# Designing a minibinder against a Saliniramus Zn-ribbon protein

The target is a putative nucleic-acid-binding protein from Saliniramus that contains a Zn-ribbon.

Target sequence, possibly a single domain: MGTAKDLYREGCRKGELRLFKCSECGALEAFARDFCPRCGAPDPSTVRAGGRGVVAAITVAHIAPDPQYRARVPYGICLVDLEEGVRVMGNCSPGIAVGDHVELSFAERGEAYLLQFTATGDEDR

Starting minibinder, 80 residues: SEEEMEKAAEEVVKELVKKYVKKKYKGKKAKKIIKLIKEFGEAIFYLYVYLSDDPKGQYKKAKKILEIVVKNLIKKYDKQ

The predicted pose of the binder on its target:
Amino acid sequence: MGTAKDLYREGCRKGELRLFKCSECGALEAFARDFCPRCGAPDPSTVRAGGRGVVAAITVAHIAPDPQYRARVPYGICLVDLEEGVRVMGNCSPGIAVGDHVELSFAERGEAYLLQFTATGDEDR
Amino acid sequence: SEEEMEKAAEEVVKELVKKYVKKKYKGKKAKKIIKLIKEFGEAIFYLYVYLSDDPKGQYKKAKKILEIVVKNLIKKYDKQ
């Protein structure tokens, strides 16, 4: 049986971020839930996120939470307001600032459902 | 479960807010910092606990990561 968690995991394996839209009230959520947190309706539909957004908050981790992260410090942990109107958390360059335009980058589809965001503001030409 | 993860996240957030925020900041600044801590906490517990096949084992890691985030947020706001 396909739960919202299963649908989210399937999206990540395919390199896409799936958002969850309530079939009754239309609420759009980033977290995989089986019931709408706004109205309680079951069986949300999925919407593929475009992956673009604006950084709402950032912090830089200088401490590895476990040994396999030692080569990754310092790294950014950011909250991003996606164009779809939901806020999500992901990893980013420590140089990313609040207000920067970013896009979702799935560097590795098997990397534990973590989102990676990269800046798009300086891509001219 | 979803409810258990949400309760766990809320408890850890409340603990960290009391430890790091309550006596340091007041008014709108405290509300802003607390809101960010809640948002990071929900996302961290969602990713590491809710989506995990070993939620009890991942709980300590999630709490540790959130505490790191809180300390760094406080450090950033103290410099502003």
């Amino acid at each position: 049986m396909g739960t919202a968690k299963d649908l989210y995991r399937e999206g990540c394996r395919k390199g896409e971020l799936r958002l969850f839209k309530c079939s009754e009230c239309g609420a759009l959520e980033a977290f995989a839930r089986d019931f709408c947190p706004r109205c309680g309706a079951p069986d949300p539909s999925t919407v593929r996120a475009g992956g673009r957004g604006v950084v709402a908050a950032i912090t830089v981790a200088h401490i590895a939470p476990d040994p396999q992260y030692r080569a990754r410090v310092p790294y950014g942990i950011c909250l991003v307001d996606l164009e779809e109107g939901v806020r999500v958390m992901g990893n980013c360059s420590p140089g990313i600032a609040v207000g920067d335009h970013v896009e979702l980058s799935f560097a590795e589809r098997g990397e534990a459902y973590l989102l990676q965001f990269t800046a798009t503001g300086d891509e001219d030409r | 479960s979803e409810e258990e993860m949400e309760k766990a996240a809320e408890e850890v957030v409340k603990e960290l807010v009391k430890k790091y925020v309550k006596k340091k900041y007041k008014g709108k600044k405290a509300k802003k910092i607390i809101k960010l801590i809640k948002e990071f906490g929900e996302a961290i517990f969602y990713l590491y606990v809710y989506l995990s096949d070993d939620p009890k084992g991942q709980y300590k890691k999630a709490k540790k990561i959130l505490e790191i985030v809180v300390k760094n947020l406080i450090k950033k706001y103290d410099k502003q």

The site includes a largely hydrophobic strand surface formed by target A57 to A61, I77 to L79 and M89. The target also offers a helix bearing K5, Y8 and R9, and loops carrying F31 to R33, P65, D66 and Y113. The binder meets it mainly through helices 2 and 3.

All structures and effects on binding here come from computation, not measurement. Each trial mutates the reference, meaning the best design so far.

## Trial 1: E2→D and L47→Q

Together, E2→D and L47→Q are predicted to improve binding. On binder helix 2, L47 only grazes the target, whereas Q47 rests against target M89 and L114 and hydrogen-bonds to the Y113 backbone. On helix 1, the shorter D2 loses a hydrogen bond to target D34 but also escapes its negative charge. Either mutation could account for the gain, and both enter the reference.

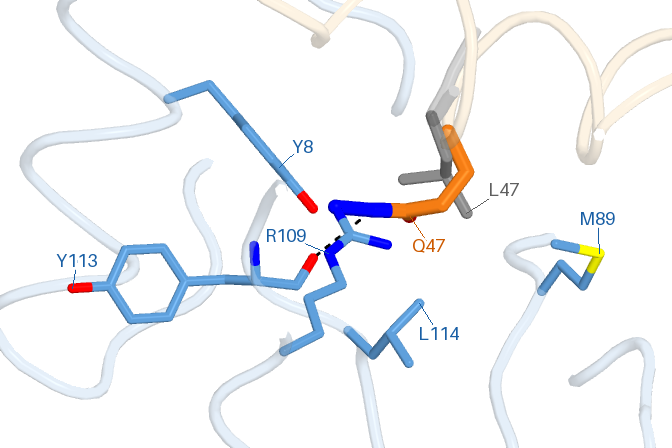
Binder L47→Q, with the old side chain gray, the new one orange, and target residues including M89, Y113 and L114 blue. In every panel, a dashed line is a polar contact in that particular model; a bond that most other predictions lack is treated as absent in the text.

## Trial 2: L51→F and Q58→S

Predicted binding is weaker with L51→F and Q58→S, so neither is kept. At the end of helix 2, F51 retains leucine's contact with target Y8 and adds K5, but the binder loses hydrogen bonds to the target backbone at A32 and Y113. Binder position 58 has no lasting contact either way, which suggests that the bulky ring unsettles its neighbours.

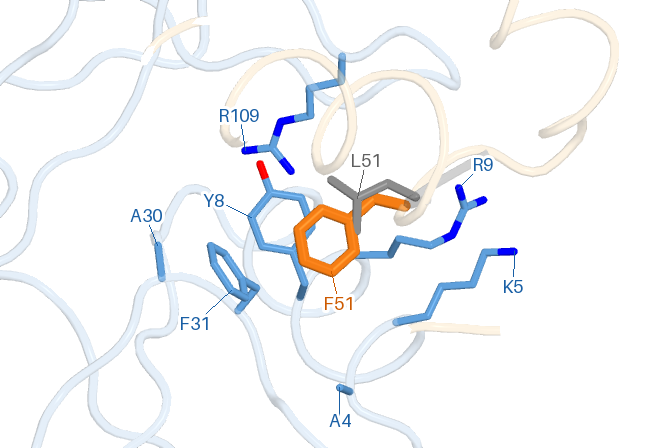
Binder L51→F beside target K5, Y8, R9 and F31.

## Trial 3: A43→Q

A43→Q is predicted to be tolerated, without gain. The helix 2 alanine touches only target M89, while glutamine also reaches F31, L79 and V88 and hydrogen-bonds to the R87 and M89 backbone. The cost of burying a polar amide may cancel these additions. The reference keeps A43.

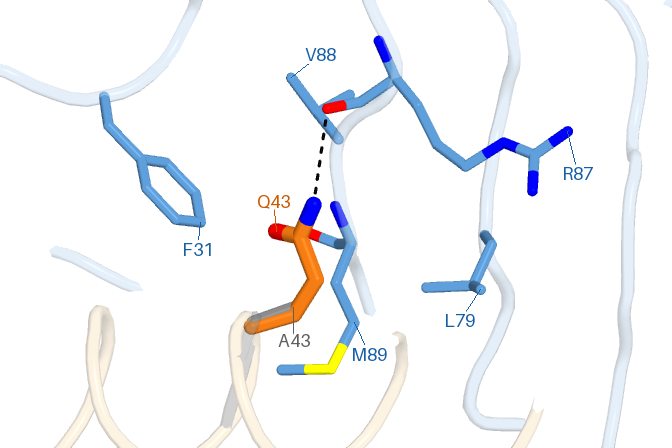
Binder A43→Q among target F31, L79, R87, V88 and M89.

## Trial 4: L51→E and V69→N

The pair L51→E and V69→N is predicted to be severely damaging and is discarded. Binder E51 loses the backbone hydrogen bond to target R9, N69 on helix 3 stays against target T59, and the salt bridge from binder K61 to target D66 disappears. Both mutations put polar groups where hydrophobic ones met the target, a likely cost that cannot be divided between them.

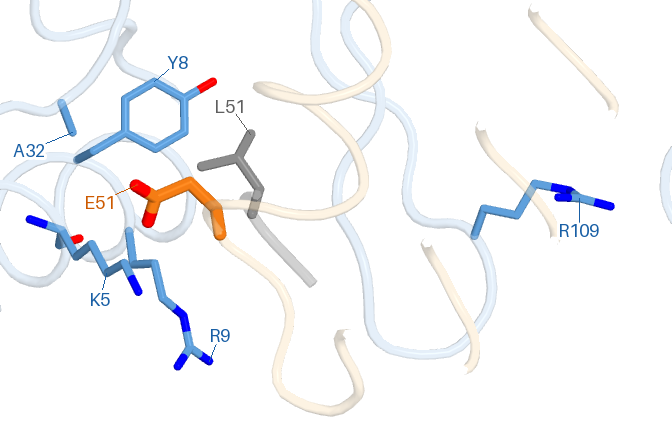
Binder L51→E near target K5, Y8 and R9.

## Trial 5: S52→Q and D53→E

S52→Q with D53→E leaves predicted binding about the same. In this binder loop, position 52 remains at the fringe of the interface, and E53 preserves aspartate's salt bridge to target R9, so either acid seems to serve. Binder K61 loses its bridge to target D66. Neither mutation is retained.

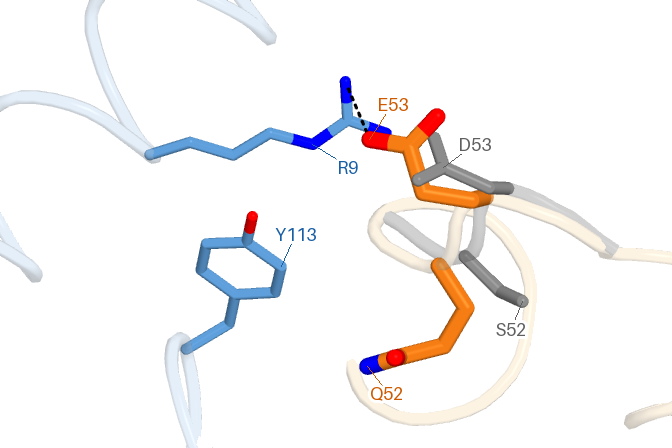
Binder S52→Q and D53→E with target R9 and Y113.

## Trial 6: I65→Q

I65→Q is predicted to be neutral. On helix 3, glutamine keeps isoleucine's contact with target P65 and adds a hydrogen bond to target Y75. That bond may merely replace one to water, and the reference stays as it is.

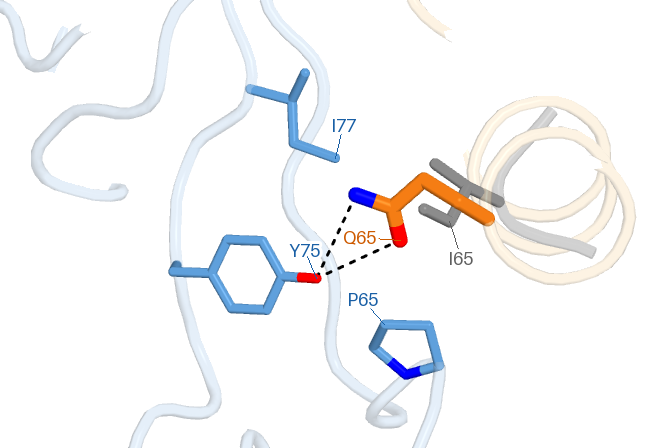
Binder I65→Q beside target P65, Y75 and I77.

## Trial 7: E42→M and Q58→L

Combining E42→M and Q58→L is predicted to impair binding, and both are dropped. Binder M42 lies against target F31 as the glutamate does, while binder position 58 still has no stable partner. The contacts do not explain the decline.

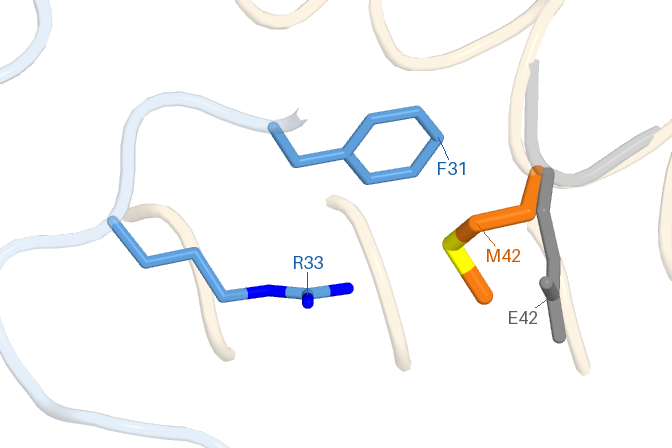
Binder E42→M next to target F31 and R33.

## Trial 8: Q47→N and V69→R

With Q47→N and V69→R, predicted binding is weaker. Binder N47 still touches target M89 and L114 but loses the bond to the Y113 backbone, probably because it is shorter. Binder R69 leaves target T59 for A61 and I77, bringing a charge to a hydrophobic surface. Either could be responsible, and neither is kept.

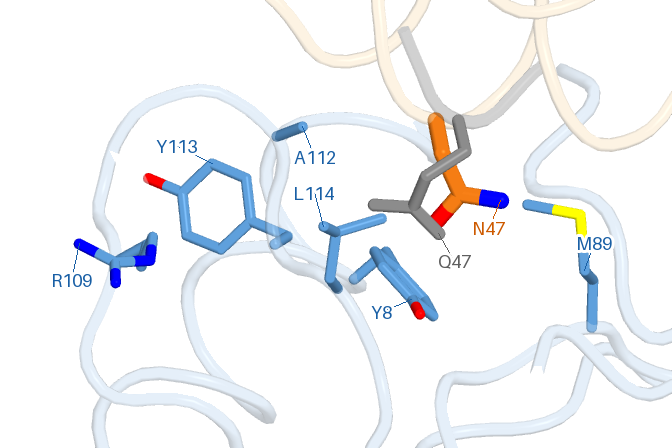
Binder Q47→N with target M89, Y113 and L114.

## Trial 9: F40→Y and L51→F

F40→Y plus L51→F is predicted to be damaging, so the reference stands. On helix 2, Y40 brings a hydroxyl to the nonpolar patch of target A57, I77 and L79 and loses contact with T59. Binder F51 gains target K5 and F31, but hydrogen bonds to the A32 and Y113 backbone are again lost. The tyrosine's own effect is not isolated.

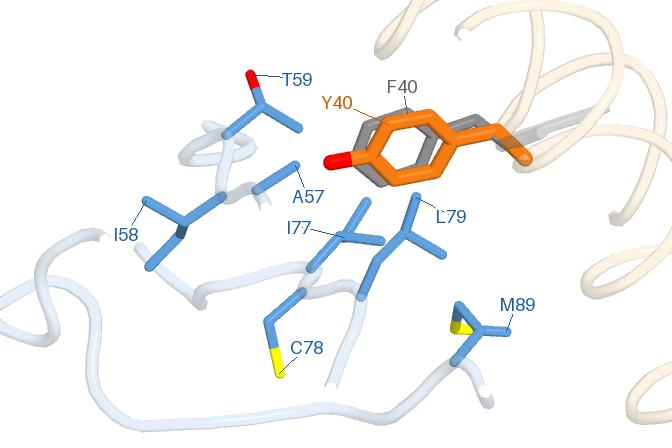
Binder F40→Y among target A57, T59, I77 and L79.

## Trial 10: L51→N

On its own, L51→N is predicted to impair binding. Asparagine only skims target Y8 and gives up the backbone hydrogen bond to R9, while binder Q47 loses its bond to target Y113. Leucine's hydrophobic bulk appears to seat this end of helix 2, and it stays.

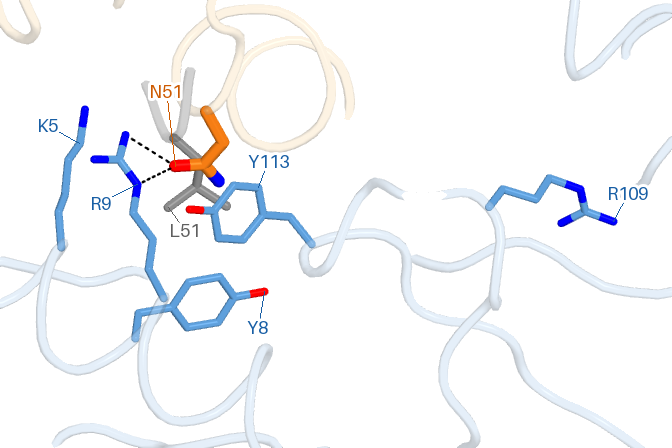
Binder L51→N near target Y8, R9 and Y113.

## Trial 11: L51→F and K61→Y

Predicted binding is essentially unchanged by L51→F with K61→Y. Binder F51 again adds target K5 and F31, while hydrogen bonds to A32 and Y113 are lost. On helix 3, Y61 trades a salt bridge with target D66 for packing along P65 to P67. This might offset a cost of F51, though Y61 is not tested alone. Neither is carried forward.

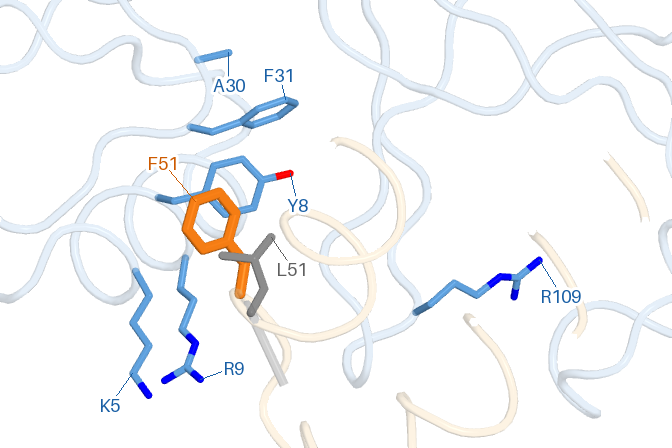
Binder L51→F with target K5, Y8, R9 and F31.

## Trial 12: Q47→K and V69→F

Q47→K and V69→F are jointly predicted to impair binding and are set aside. Binder K47 keeps target M89 but loses L114 and the Y113 backbone bond, while binder F69 keeps target T59 and adds I77. As in trial 8, losing glutamine's fit is a plausible cause, confounded by a larger residue at binder position 69.

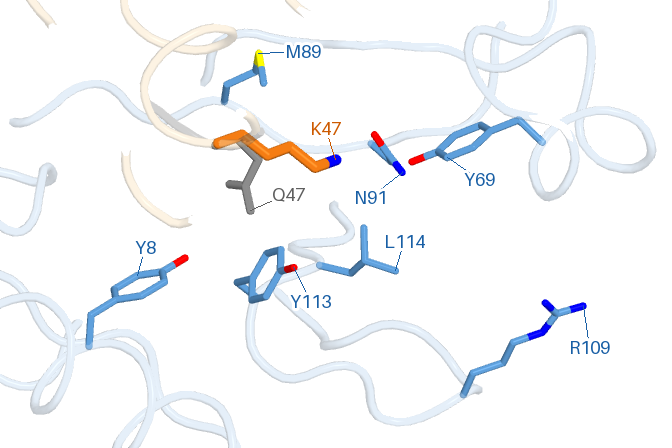
Binder Q47→K beside target M89, Y113 and L114.

## Trial 13: I68→Y

I68→Y is predicted to be tolerated but no better, so the reference keeps I68. On helix 3, tyrosine preserves the contacts with target A61 and I63, and both touches H62 and hydrogen-bonds to its backbone. Meanwhile binder F40 loses target T59, which may balance the gain.

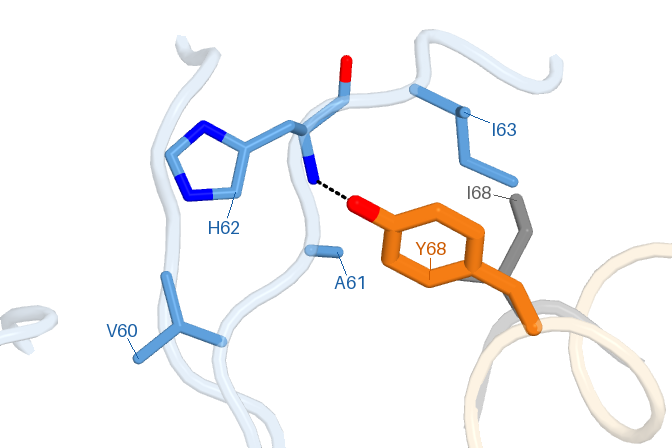
Binder I68→Y alongside target A61, H62 and I63.

## Trial 14: Y50→A and I68→L

Y50→A with I68→L makes little difference to predicted binding, and neither is adopted. On helix 2, A50 gives up tyrosine's packing and hydrogen bonds with target K5 and A32. Binder L68 retains target A61 and I63. Binder L51 now reaches target K5, perhaps compensating, so Y50 seems less essential than its contacts imply.

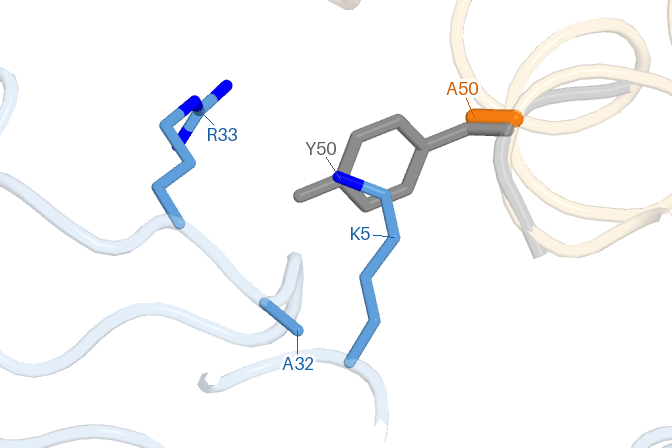
Binder Y50→A near target K5, A32 and R33.

## Trial 15: Y46→F

Y46→F is predicted to be advantageous and joins the reference. Removing the hydroxyl costs this helix 2 residue a hydrogen bond to the target A32 backbone, but the ring keeps F31 and A32 and gains Y8. Binder A43 also gains target F31, and binder L51 closes against target R9. A purely nonpolar ring probably settles better between the target's aromatic side chains.

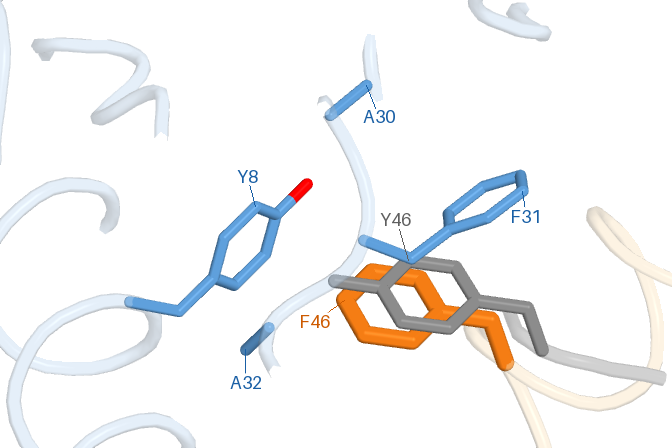
Binder Y46→F among target Y8, F31 and A32.

## Trial 16: K64→N and N72→D

Predicted binding is stronger with K64→N and N72→D, and both are kept. On helix 3, N64 gives up lysine's contact with target P65. Binder D72 keeps the hydrogen bond to the target V60 backbone and now nestles against T59 and V60. Binder L73 gains target T59, and binder F40 gains target C78. A carboxylate is a good acceptor for a backbone NH and may draw the helix toward the strand, but neither mutation is tested separately.

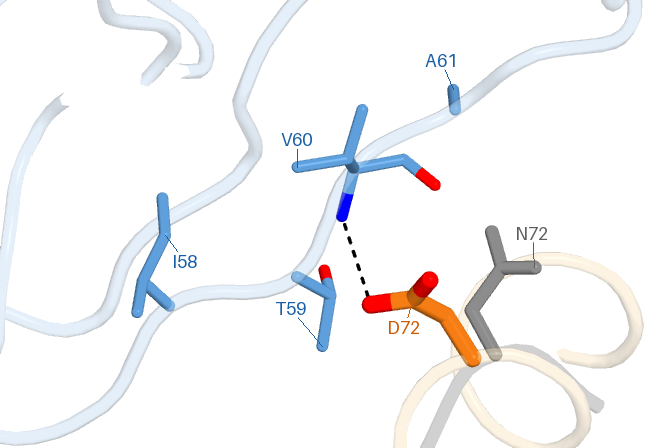
Binder N72→D beside target I58 to A61.

## The final design

The best design carries E2→D, Y46→F, L47→Q, K64→N and N72→D. Its predicted binding is far stronger than that of the starting design, and its interface is modelled with confidence.

Final sequence: SDEEMEKAAEEVVKELVKKYVKKKYKGKKAKKIIKLIKEFGEAIFFQYVYLSDDPKGQYKKAKNILEIVVKDLIKKYDKQ

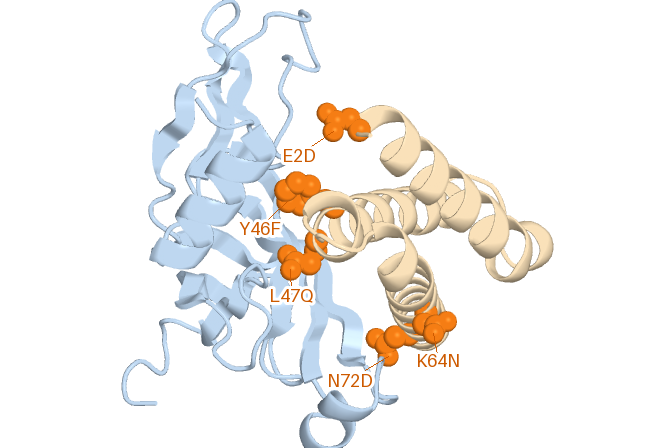
The final complex, with the target pale blue, the binder pale orange and side chains that differ from the start as orange spheres.

## What this target wants from a binder

The predictions favor a hydrophobic face on binder helix 2: F40 on the target's strand surface, F46 against target Y8 and F31, and L51 against target Y8 and R9. Within that face, binder Q47 has the length and the amide to reach the target Y113 backbone.

On helix 3, the favored design places aliphatic I68, V69 and L73 along target T59 to I63, with binder D72 bonding to the target V60 backbone. Around the rim, binder E6, E39 and D53 pair with target R33, R87 and R9 respectively, and binder K61 with target D66 and E111.

The predictions argue against polar residues at binder position 51, and phenylalanine there never comes with a gain. Replacing binder Q47 and V69 together is also disfavored, as are F40→Y and E42→M, though only paired mutations support these warnings. Extra hydrogen bonds from binder positions 43, 65 and 68 bring no predicted benefit, and at position 46 the predictions prefer a close nonpolar fit to a hydrogen-bonding hydroxyl.